# Reading a minibinder interface on a glyoxalase-family protein

The surface this binder covers is a patch of β-strands and neighbouring loops, where hydrophobic side chains lie among charged ones. The target is a glyoxalase/bleomycin resistance protein/dioxygenase superfamily protein from Alphaproteobacteria, possibly a single domain of it.

Target sequence: MIEGIDHVVLAVRDLDRATAIYARVLNMQVETFAKTRKALMAGDQKINLQVIGQENRNHACIGSGDICLLTRHSPAEVRDRLEAEGVAILEGPFEKTGALGPITSVYFNDPDGNLVEVSSYAKTIS

Starting binder, 83 residues: GPLSPRERLRIFLALARRAERAIRRGDARAADRIKEQARSVRWKLYFQAYPDEDSIPPPETAAIIAYMREQLRRLKRLIRALQ

The predicted pose of the binder on its target:
């Protein structure tokens, strides 16, 4: 009986490079645990970053991550932030289907080629 | 040295009161921004209390973390009601 997602793991080549992109571009809080491990905070959930090969029990491949992150910011604000930080936008803002209904999304790749979708249910109000 | 759990609770409560003031004036965007600052304080305390996967914090610290989580849920509901 599953109540929800507690955390997920994202495979990366380099912890510092990956955390810098999520912290700088998406303004995500980064926490260190177990001395050297990194987690990205997403509301009451977290994304644990894992150096490829660190975990022998999974079969992770570089670039296999595909995650959707929710934001309080408008789609235009997300686009403007990505552009200001020099991040190439792969797609969007476009309307897509989210778990709770229509959602507006902007897509980019992180340094390891993981697909990052940044999405808002919020109406465009500035 | 790092802030104590009670010092972090004090900071959290100050932020929560500021978010409540923003809610009372109908400023959902400011309230949400301040709530996110409060949430960051909770995460800082969480990783201070659970530096390793096997960590067992003092019961008071665990209770403070649980209290912060409940207050963040309450603030989320109040902000949603403004929108």
């Amino acid at each position: 009986m599953i109540e929800g997602i507690d955390h997920v793991v994202l495979a990366v080549r380099d912890l510092d490079r990956a955390t810098a992109i999520y912290a700088r571009v998406l303004n995500m809080q980064v926490e260190t645990f177990a001395k050297t491990r990194k987690a990205l905070m997403a509301g009451d959930q977290k994304i644990n970053l894992q150096v490829i090969g660190q975990e022998n029990r999974n079969h992770a491949c570089i670039g296999s991550g595909d995650i959707c992150l929710l934001t309080r910011h408008s789609p235009a604000e997300v686009r403007d932030r990505l552009e200001a930080e020099g991040v190439a936008i792969l797609e969007g803002p476009f309307e897509k289907t989210g778990a709770l209904g229509p959602i507006t999304s902007v897509y980019f790749n992180d340094p390891d080629g993981n697909l990052v979708e940044v999405s808002s249910y919020a109406k465009t109000i500035s | 040295g790092p802030l104590s759990p009670r010092e972090r609770l004090r900071i959290f409560l100050a932020l929560a009161r500021r978010a409540e003031r923003a809610i009372r004036r109908g400023d959902a965007r400011a309230a949400d921004r301040i709530k996110e600052q409060a949430r960051s304080v909770r995460w800082k305390l969480y990783f201070q209390a659970y530096p390793d996967e096997d960590s067992i914090p003092p019961p008071e610290t665990a209770a403070i973390i649980a209290y912060m989580r409940e207050q963040l849920r309450r603030l989320k509901r109040l902000i949603r009601a403004l929108q």

All structures and outcomes here are computed, not measured. Every change is to the binder, whose second helix initially supplies most of the interface. Each mutant is made from the running best and compared with it.

## 1. F47K, E53Q

Problem: What happens with F47K in helix 2 and E53Q in the following loop?

Solution: The predicted effect is strongly negative, and the mutant cannot be placed reliably. F47 lay against target E31, F33, M41 and K46, while E53 formed a salt bridge with target R37. Lysine probably suits that partly hydrophobic patch poorly, and glutamine lacks the charge for the bridge.

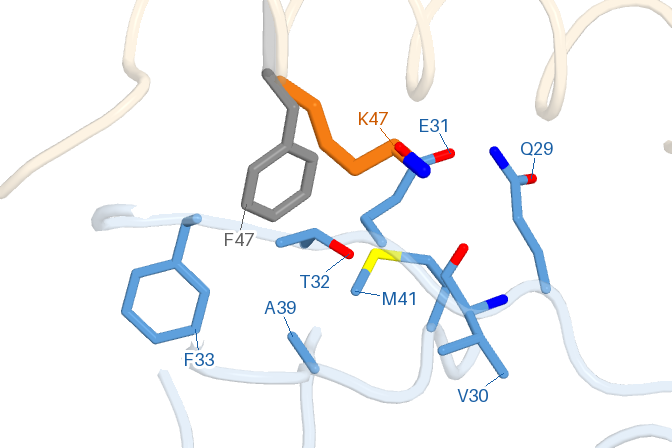
F47K overlaid on the earlier pose near target E31, F33 and M41, with the old side chain gray, the new one orange and target residues blue. Throughout, dashed lines are the polar contacts of just the one model drawn; the text follows the consensus of the predictions, so the two can differ.

## 2. R39A, K44H

Problem: How does helix 2 take R39A with K44H?

Solution: This mutant underperforms badly in silico, leaving its position uncertain. R39 rested on target G43, and K44 paired with target E31. Alanine has little reach, and mostly neutral histidine is unlikely to keep the salt bridge.

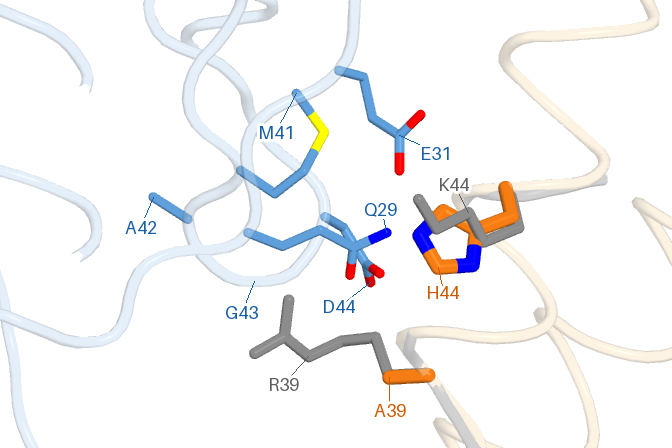
K44H and R39A overlaid on the earlier pose, with target E31 and G43.

## 3. R39F, D52W

Problem: What do two aromatics do, R39F in helix 2 and D52W in the loop?

Solution: They are predicted to be very damaging, and no dependable pose emerges. Phenylalanine replaces the arginine against target G43, perhaps offering too little to that polar backbone. D52 only grazed target A34, so its contacts explain little.

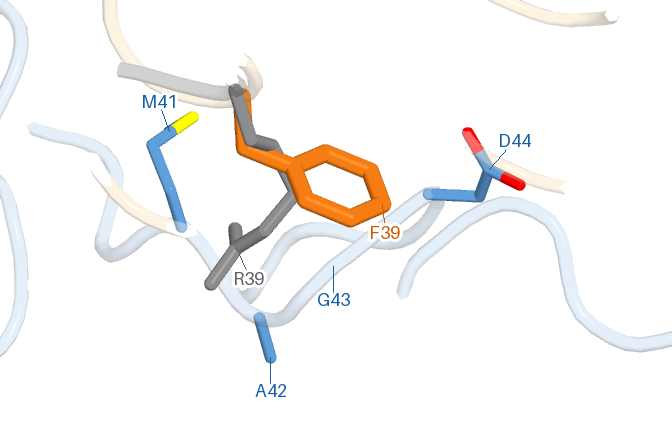
R39F beside target M41, G43 and D44.

## 4. R39Y, D52R

Problem: How do R39Y and D52R fare at the same positions?

Solution: The predicted effect is negative, though less severe. The binding geometry is again unresolved, so whether the tyrosine hydroxyl near target G43 or the reversed loop charge softens the loss is unknown.

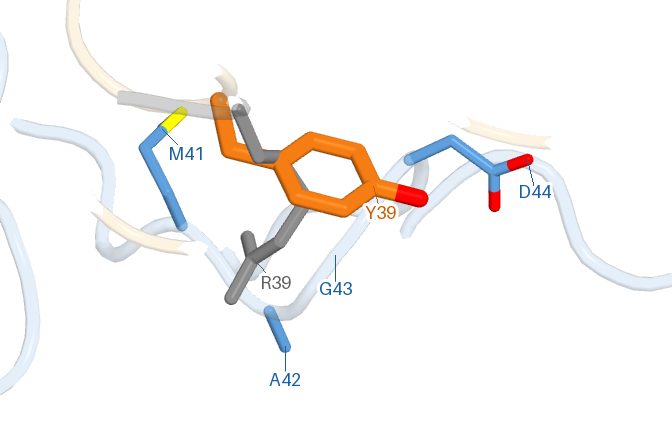
R39Y with target G43 and D44.

## 5. E36F, I56K, R73L

Problem: What follows from E36F in helix 2, I56K in the loop and R73L in helix 3?

Solution: The mutant underperforms by a wide margin in silico and has no trustworthy placement. E36 formed a salt bridge with target R72, R73 brushed target D44, and I56 had no stable partner. The cause could lie at the interface or within the binder's fold.

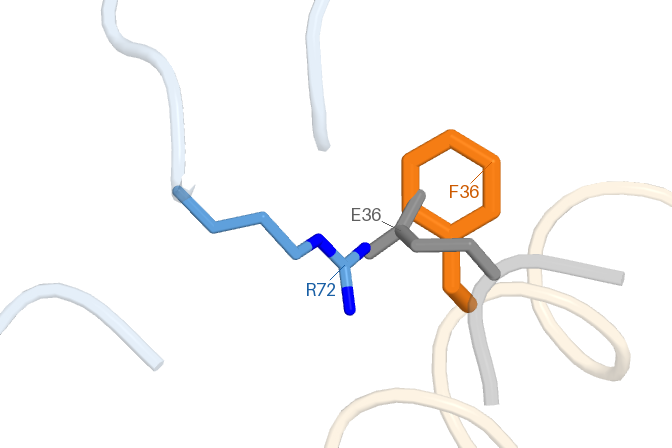
E36F and target R72.

## 6. K44Q, F47L

Problem: What is the effect of K44Q and F47L, a helical turn apart?

Solution: The pair is predicted to be highly damaging, with the docking left unclear. Glutamine removes the charge facing target E31. Leucine stays hydrophobic, but may cover target F33 and M41 less well than a flat ring.

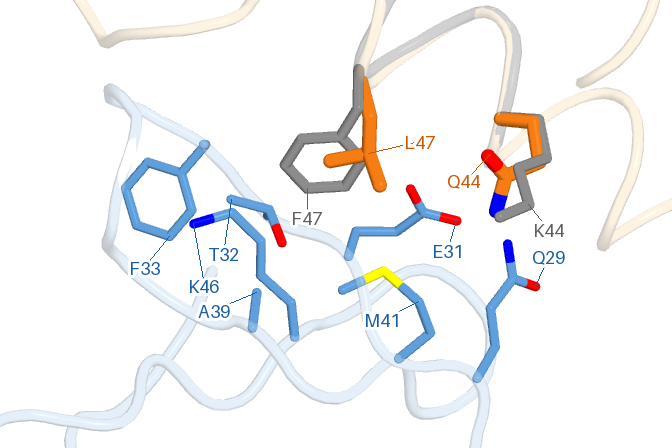
F47L and K44Q overlaid on the earlier pose, near target E31, F33 and M41.

## 7. E36Q, R39L, D52H

Problem: How does the binder respond to E36Q, R39L and D52H?

Solution: The predicted effect is sharply negative, and the complex is poorly defined. The changes neutralize the partner of target R72, put a nonpolar side chain by target G43 and alter the loop near target A34. Their shares cannot be separated.

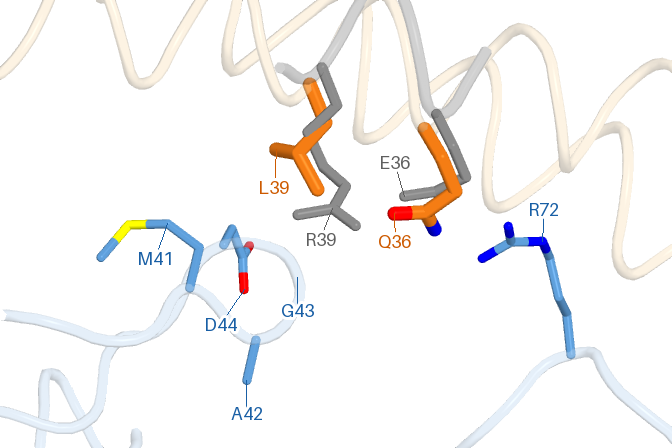
R39L and E36Q with target G43, D44 and R72.

## 8. S40H, W43Y, K44T

Problem: What comes of S40H, W43Y and K44T in helix 2?

Solution: In silico, this mutant underperforms heavily and finds no convincing pose. S40 hydrogen-bonded to target Q29. W43 covered target M41, D44 and Q45 and hydrogen-bonded to the target's G43 backbone, a double role tyrosine may not reproduce. Threonine also forfeits the salt bridge to target E31.

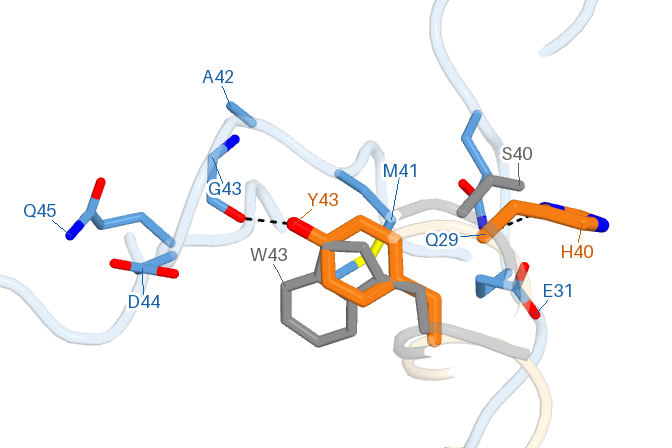
W43Y and S40H among target Q29, M41, G43 and D44.

## 9. R39K, K44R, F47L

Problem: What do the conservative changes R39K, K44R and F47L produce?

Solution: A large negative effect is predicted, with no reliable arrangement of the chains. The positive charges facing target G43 and E31 remain, so charge alone seems insufficient. F47L is shared with mutant 6, making it a suspect, though it is never tested alone.

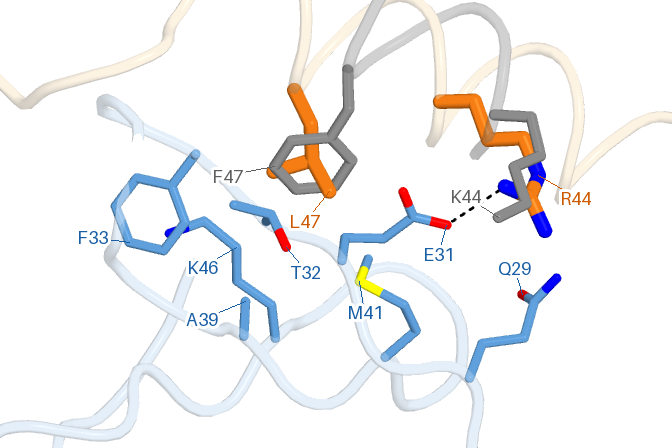
F47L and K44R near target E31, F33 and M41.

## 10. A38L, W43R, F47Y

Problem: How does helix 2 fare with A38L, W43R and F47Y?

Solution: The set is predicted to be severely damaging, and its pose is indeterminate. A38 had no regular target contact. Arginine and the tyrosine hydroxyl add polarity where both original rings met target M41, plausibly spoiling the packing.

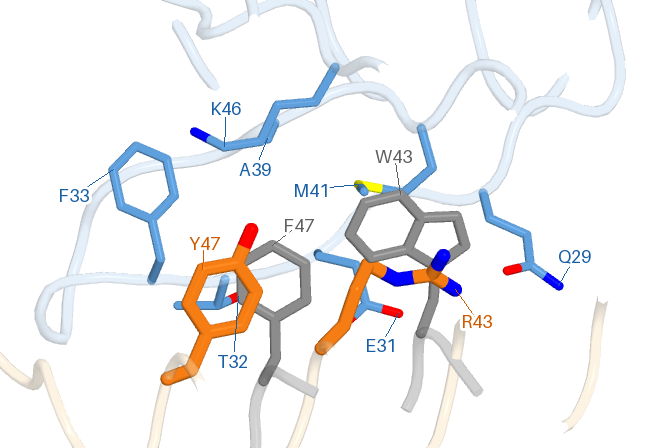
F47Y and W43R with target E31, F33 and M41.

## 11. E36G, W43Y, F47L

Problem: What results from E36G, W43Y and F47L?

Solution: The mutant falls far short in silico and cannot be positioned with confidence. Both side chains over target M41 shrink, while glycine gives up the bridge to target R72 and may loosen the helix.

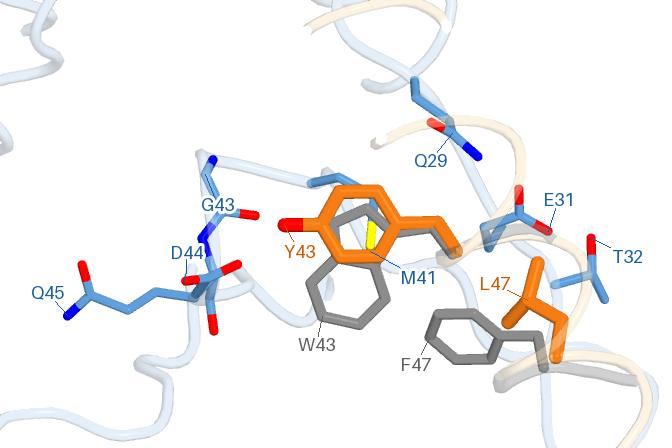
W43Y and F47L overlaid on the earlier pose, near target E31, M41 and G43.

## 12. R39N, S40V

Problem: What do the adjacent changes R39N and S40V do?

Solution: The predicted effect is positive, giving a new running best. N39 hydrogen-bonds to the backbone of target G43, where arginine simply rested; a short amide seems well matched to it. V40 keeps the backbone hydrogen bond with target Q29 and trades serine's other bond for packing. Binder R42 and R73 also gain salt bridges with target D44.

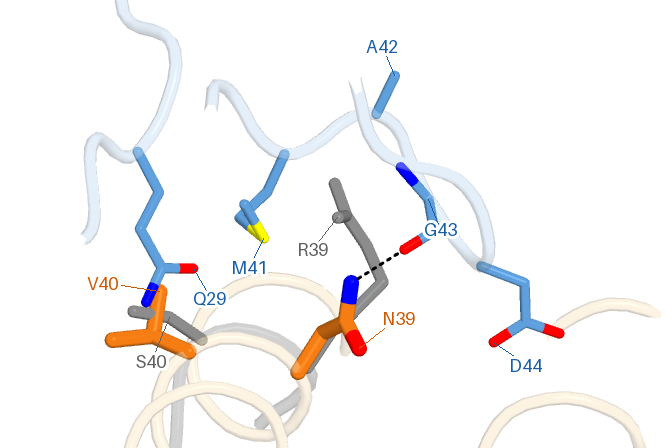
R39N and S40V with target Q29, G43 and D44.

## 13. K35Y, K76Q

Problem: How do K35Y in helix 2 and K76Q in helix 3 compare?

Solution: This mutant outperforms the running best in silico and replaces it. Neither lysine had a lasting target contact, and both replacements just skim target R72. Such light contacts explain little, though less positive charge near that arginine may help.

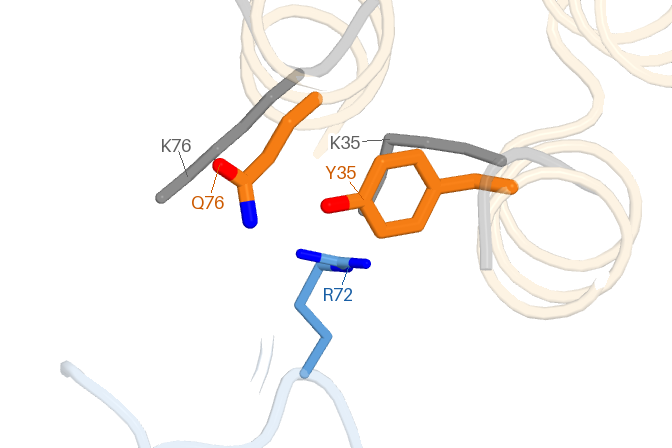
K35Y and K76Q with target R72.

## 14. R8Y, R73L, I79V

Problem: What happens with R8Y in helix 1 plus R73L and I79V in helix 3?

Solution: The combination is predicted to be advantageous and is carried forward. L73 leans on target D44 in place of a salt bridge, which therefore appears dispensable. Position 8 stays off the interface, V79 grazes target R72 as isoleucine did, and binder Q83 now settles against that arginine. No single change can claim the gain.

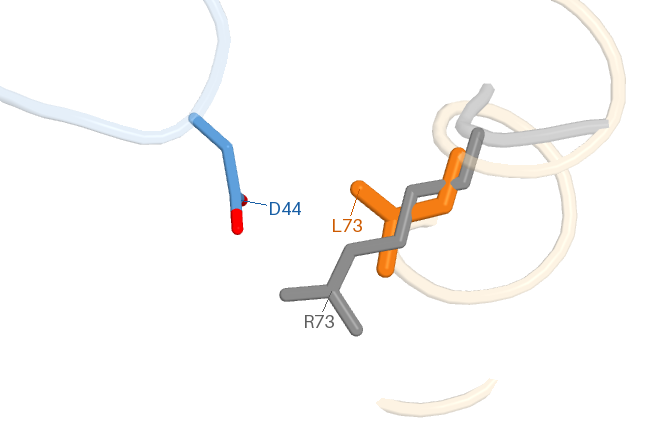
R73L beside target D44.

## 15. E36F, V40F, R77A

Problem: What is the effect of E36F and V40F in helix 2, with R77A in helix 3?

Solution: The predicted effect is positive, and this becomes the running best. F40 keeps the backbone bond and packing with target Q29, perhaps benefiting from a broader face. F36 loses the salt bridge to target R72, and position 77 remains out of contact. Binder D32 now meets target I125, and V79 gains a backbone hydrogen bond with target R72.

E36F and R73L both appeared in mutant 5, so its loss may reflect I56K or the different background.

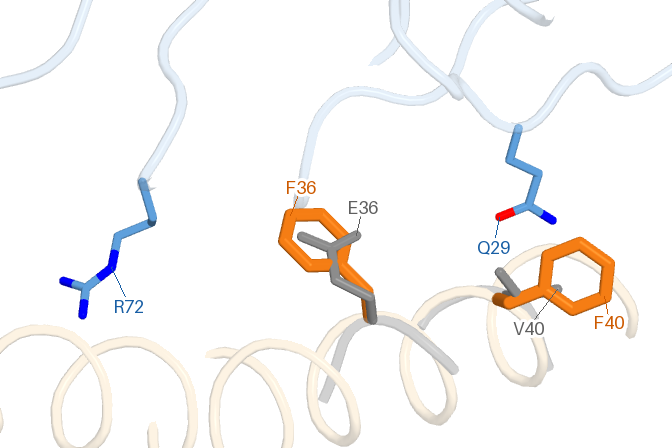
V40F and E36F with target Q29 and R72.

## 16. Y35F, F40S, L73R

Problem: What if Y35F accompanies the reversions F40S and L73R?

Solution: The mutant underperforms in silico and is set aside. S40 regains its hydrogen bond to target Q29 and R73 its bridge to target D44, while position 35 shifts from grazing target G43 to grazing target R72. However, binder K44 and R69 lose packing on target E31 and D44, V79 loses its bond, and binder R80 approaches the like-charged target R72. These costs seem to outweigh the restored polar contacts.

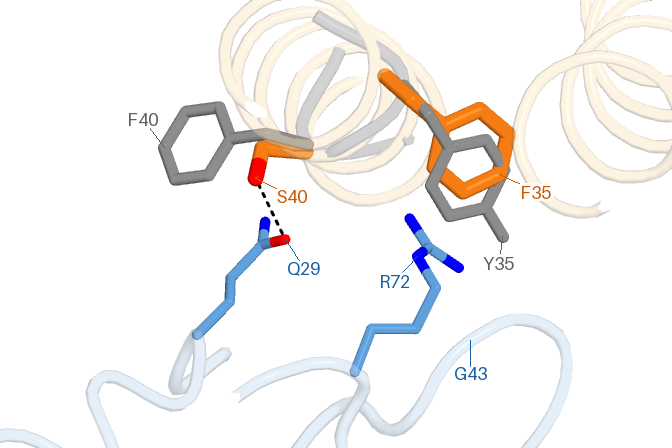
F40S and Y35F with target Q29, G43 and R72.

## 17. R80H, Q83M

Problem: How do R80H in helix 3 and Q83M at the C-terminus fare?

Solution: They are predicted to be tolerated, with no clear difference, so the running best stands. H80 sits more firmly on target R72 than arginine did. M83 lies against target R72, K123, T124 and I125, where glutamine only brushed K123 and T124. Losing L73's packing and V79's backbone bond may offset this.

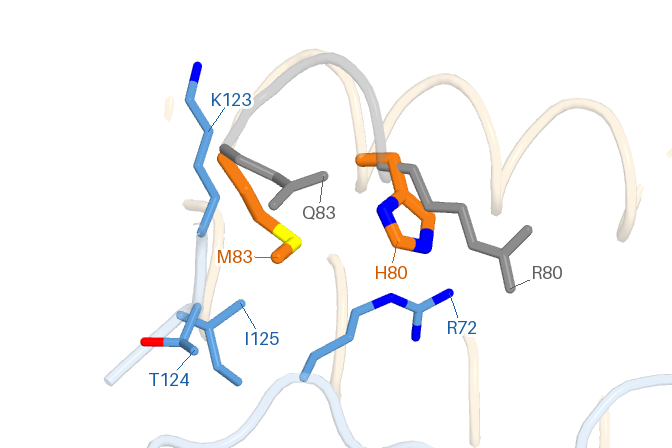
Q83M and R80H with target R72, K123, T124 and I125.

## The overall best design

Mutant 15 is the overall best, far outperforming the start in silico with a confidently modelled interface. It carries R8Y, K35Y, E36F, R39N, S40F, R73L, K76Q, R77A and I79V.

Final sequence: GPLSPREYLRIFLALARRAERAIRRGDARAADRIYFQANFVRWKLYFQAYPDEDSIPPPETAAIIAYMREQLLRLQALVRALQ

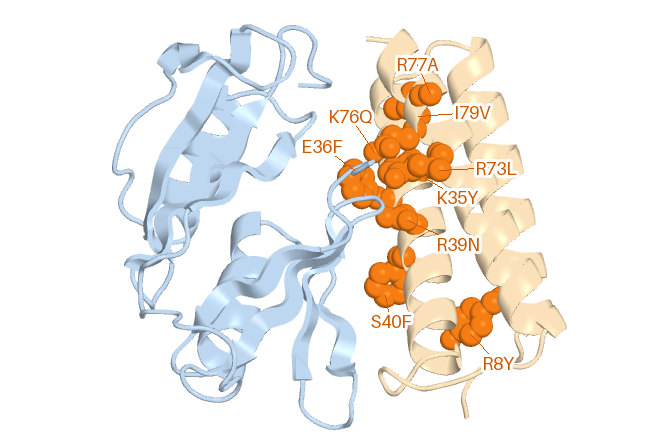
The final complex, with the target pale blue, the binder pale orange and side chains that differ from the start as orange spheres.

## What this target wants

The predictions favor binder W43 and F47 over the patch around target M41, with K44 paired to target E31. Every mutant altering these positions does far worse, although always with multiple changes.

Beside this core, they favor asparagine at 39 for the target's G43 backbone and a hydrophobic residue at 40 against target Q29. Binder R42 and R69 form salt bridges with target D44, leaving room for leucine at 73. At the edges, binder R29 and E53 pair with target E77 and R37, while the backbones of P51 and V79 bond to target A34 and R72.

The predictions argue against shrinking the core rings or making them more polar, replacing K44, and probably crowding target R72 with positive charge. Extra contacts or salt bridges bring no assured predicted gain when they displace existing ones.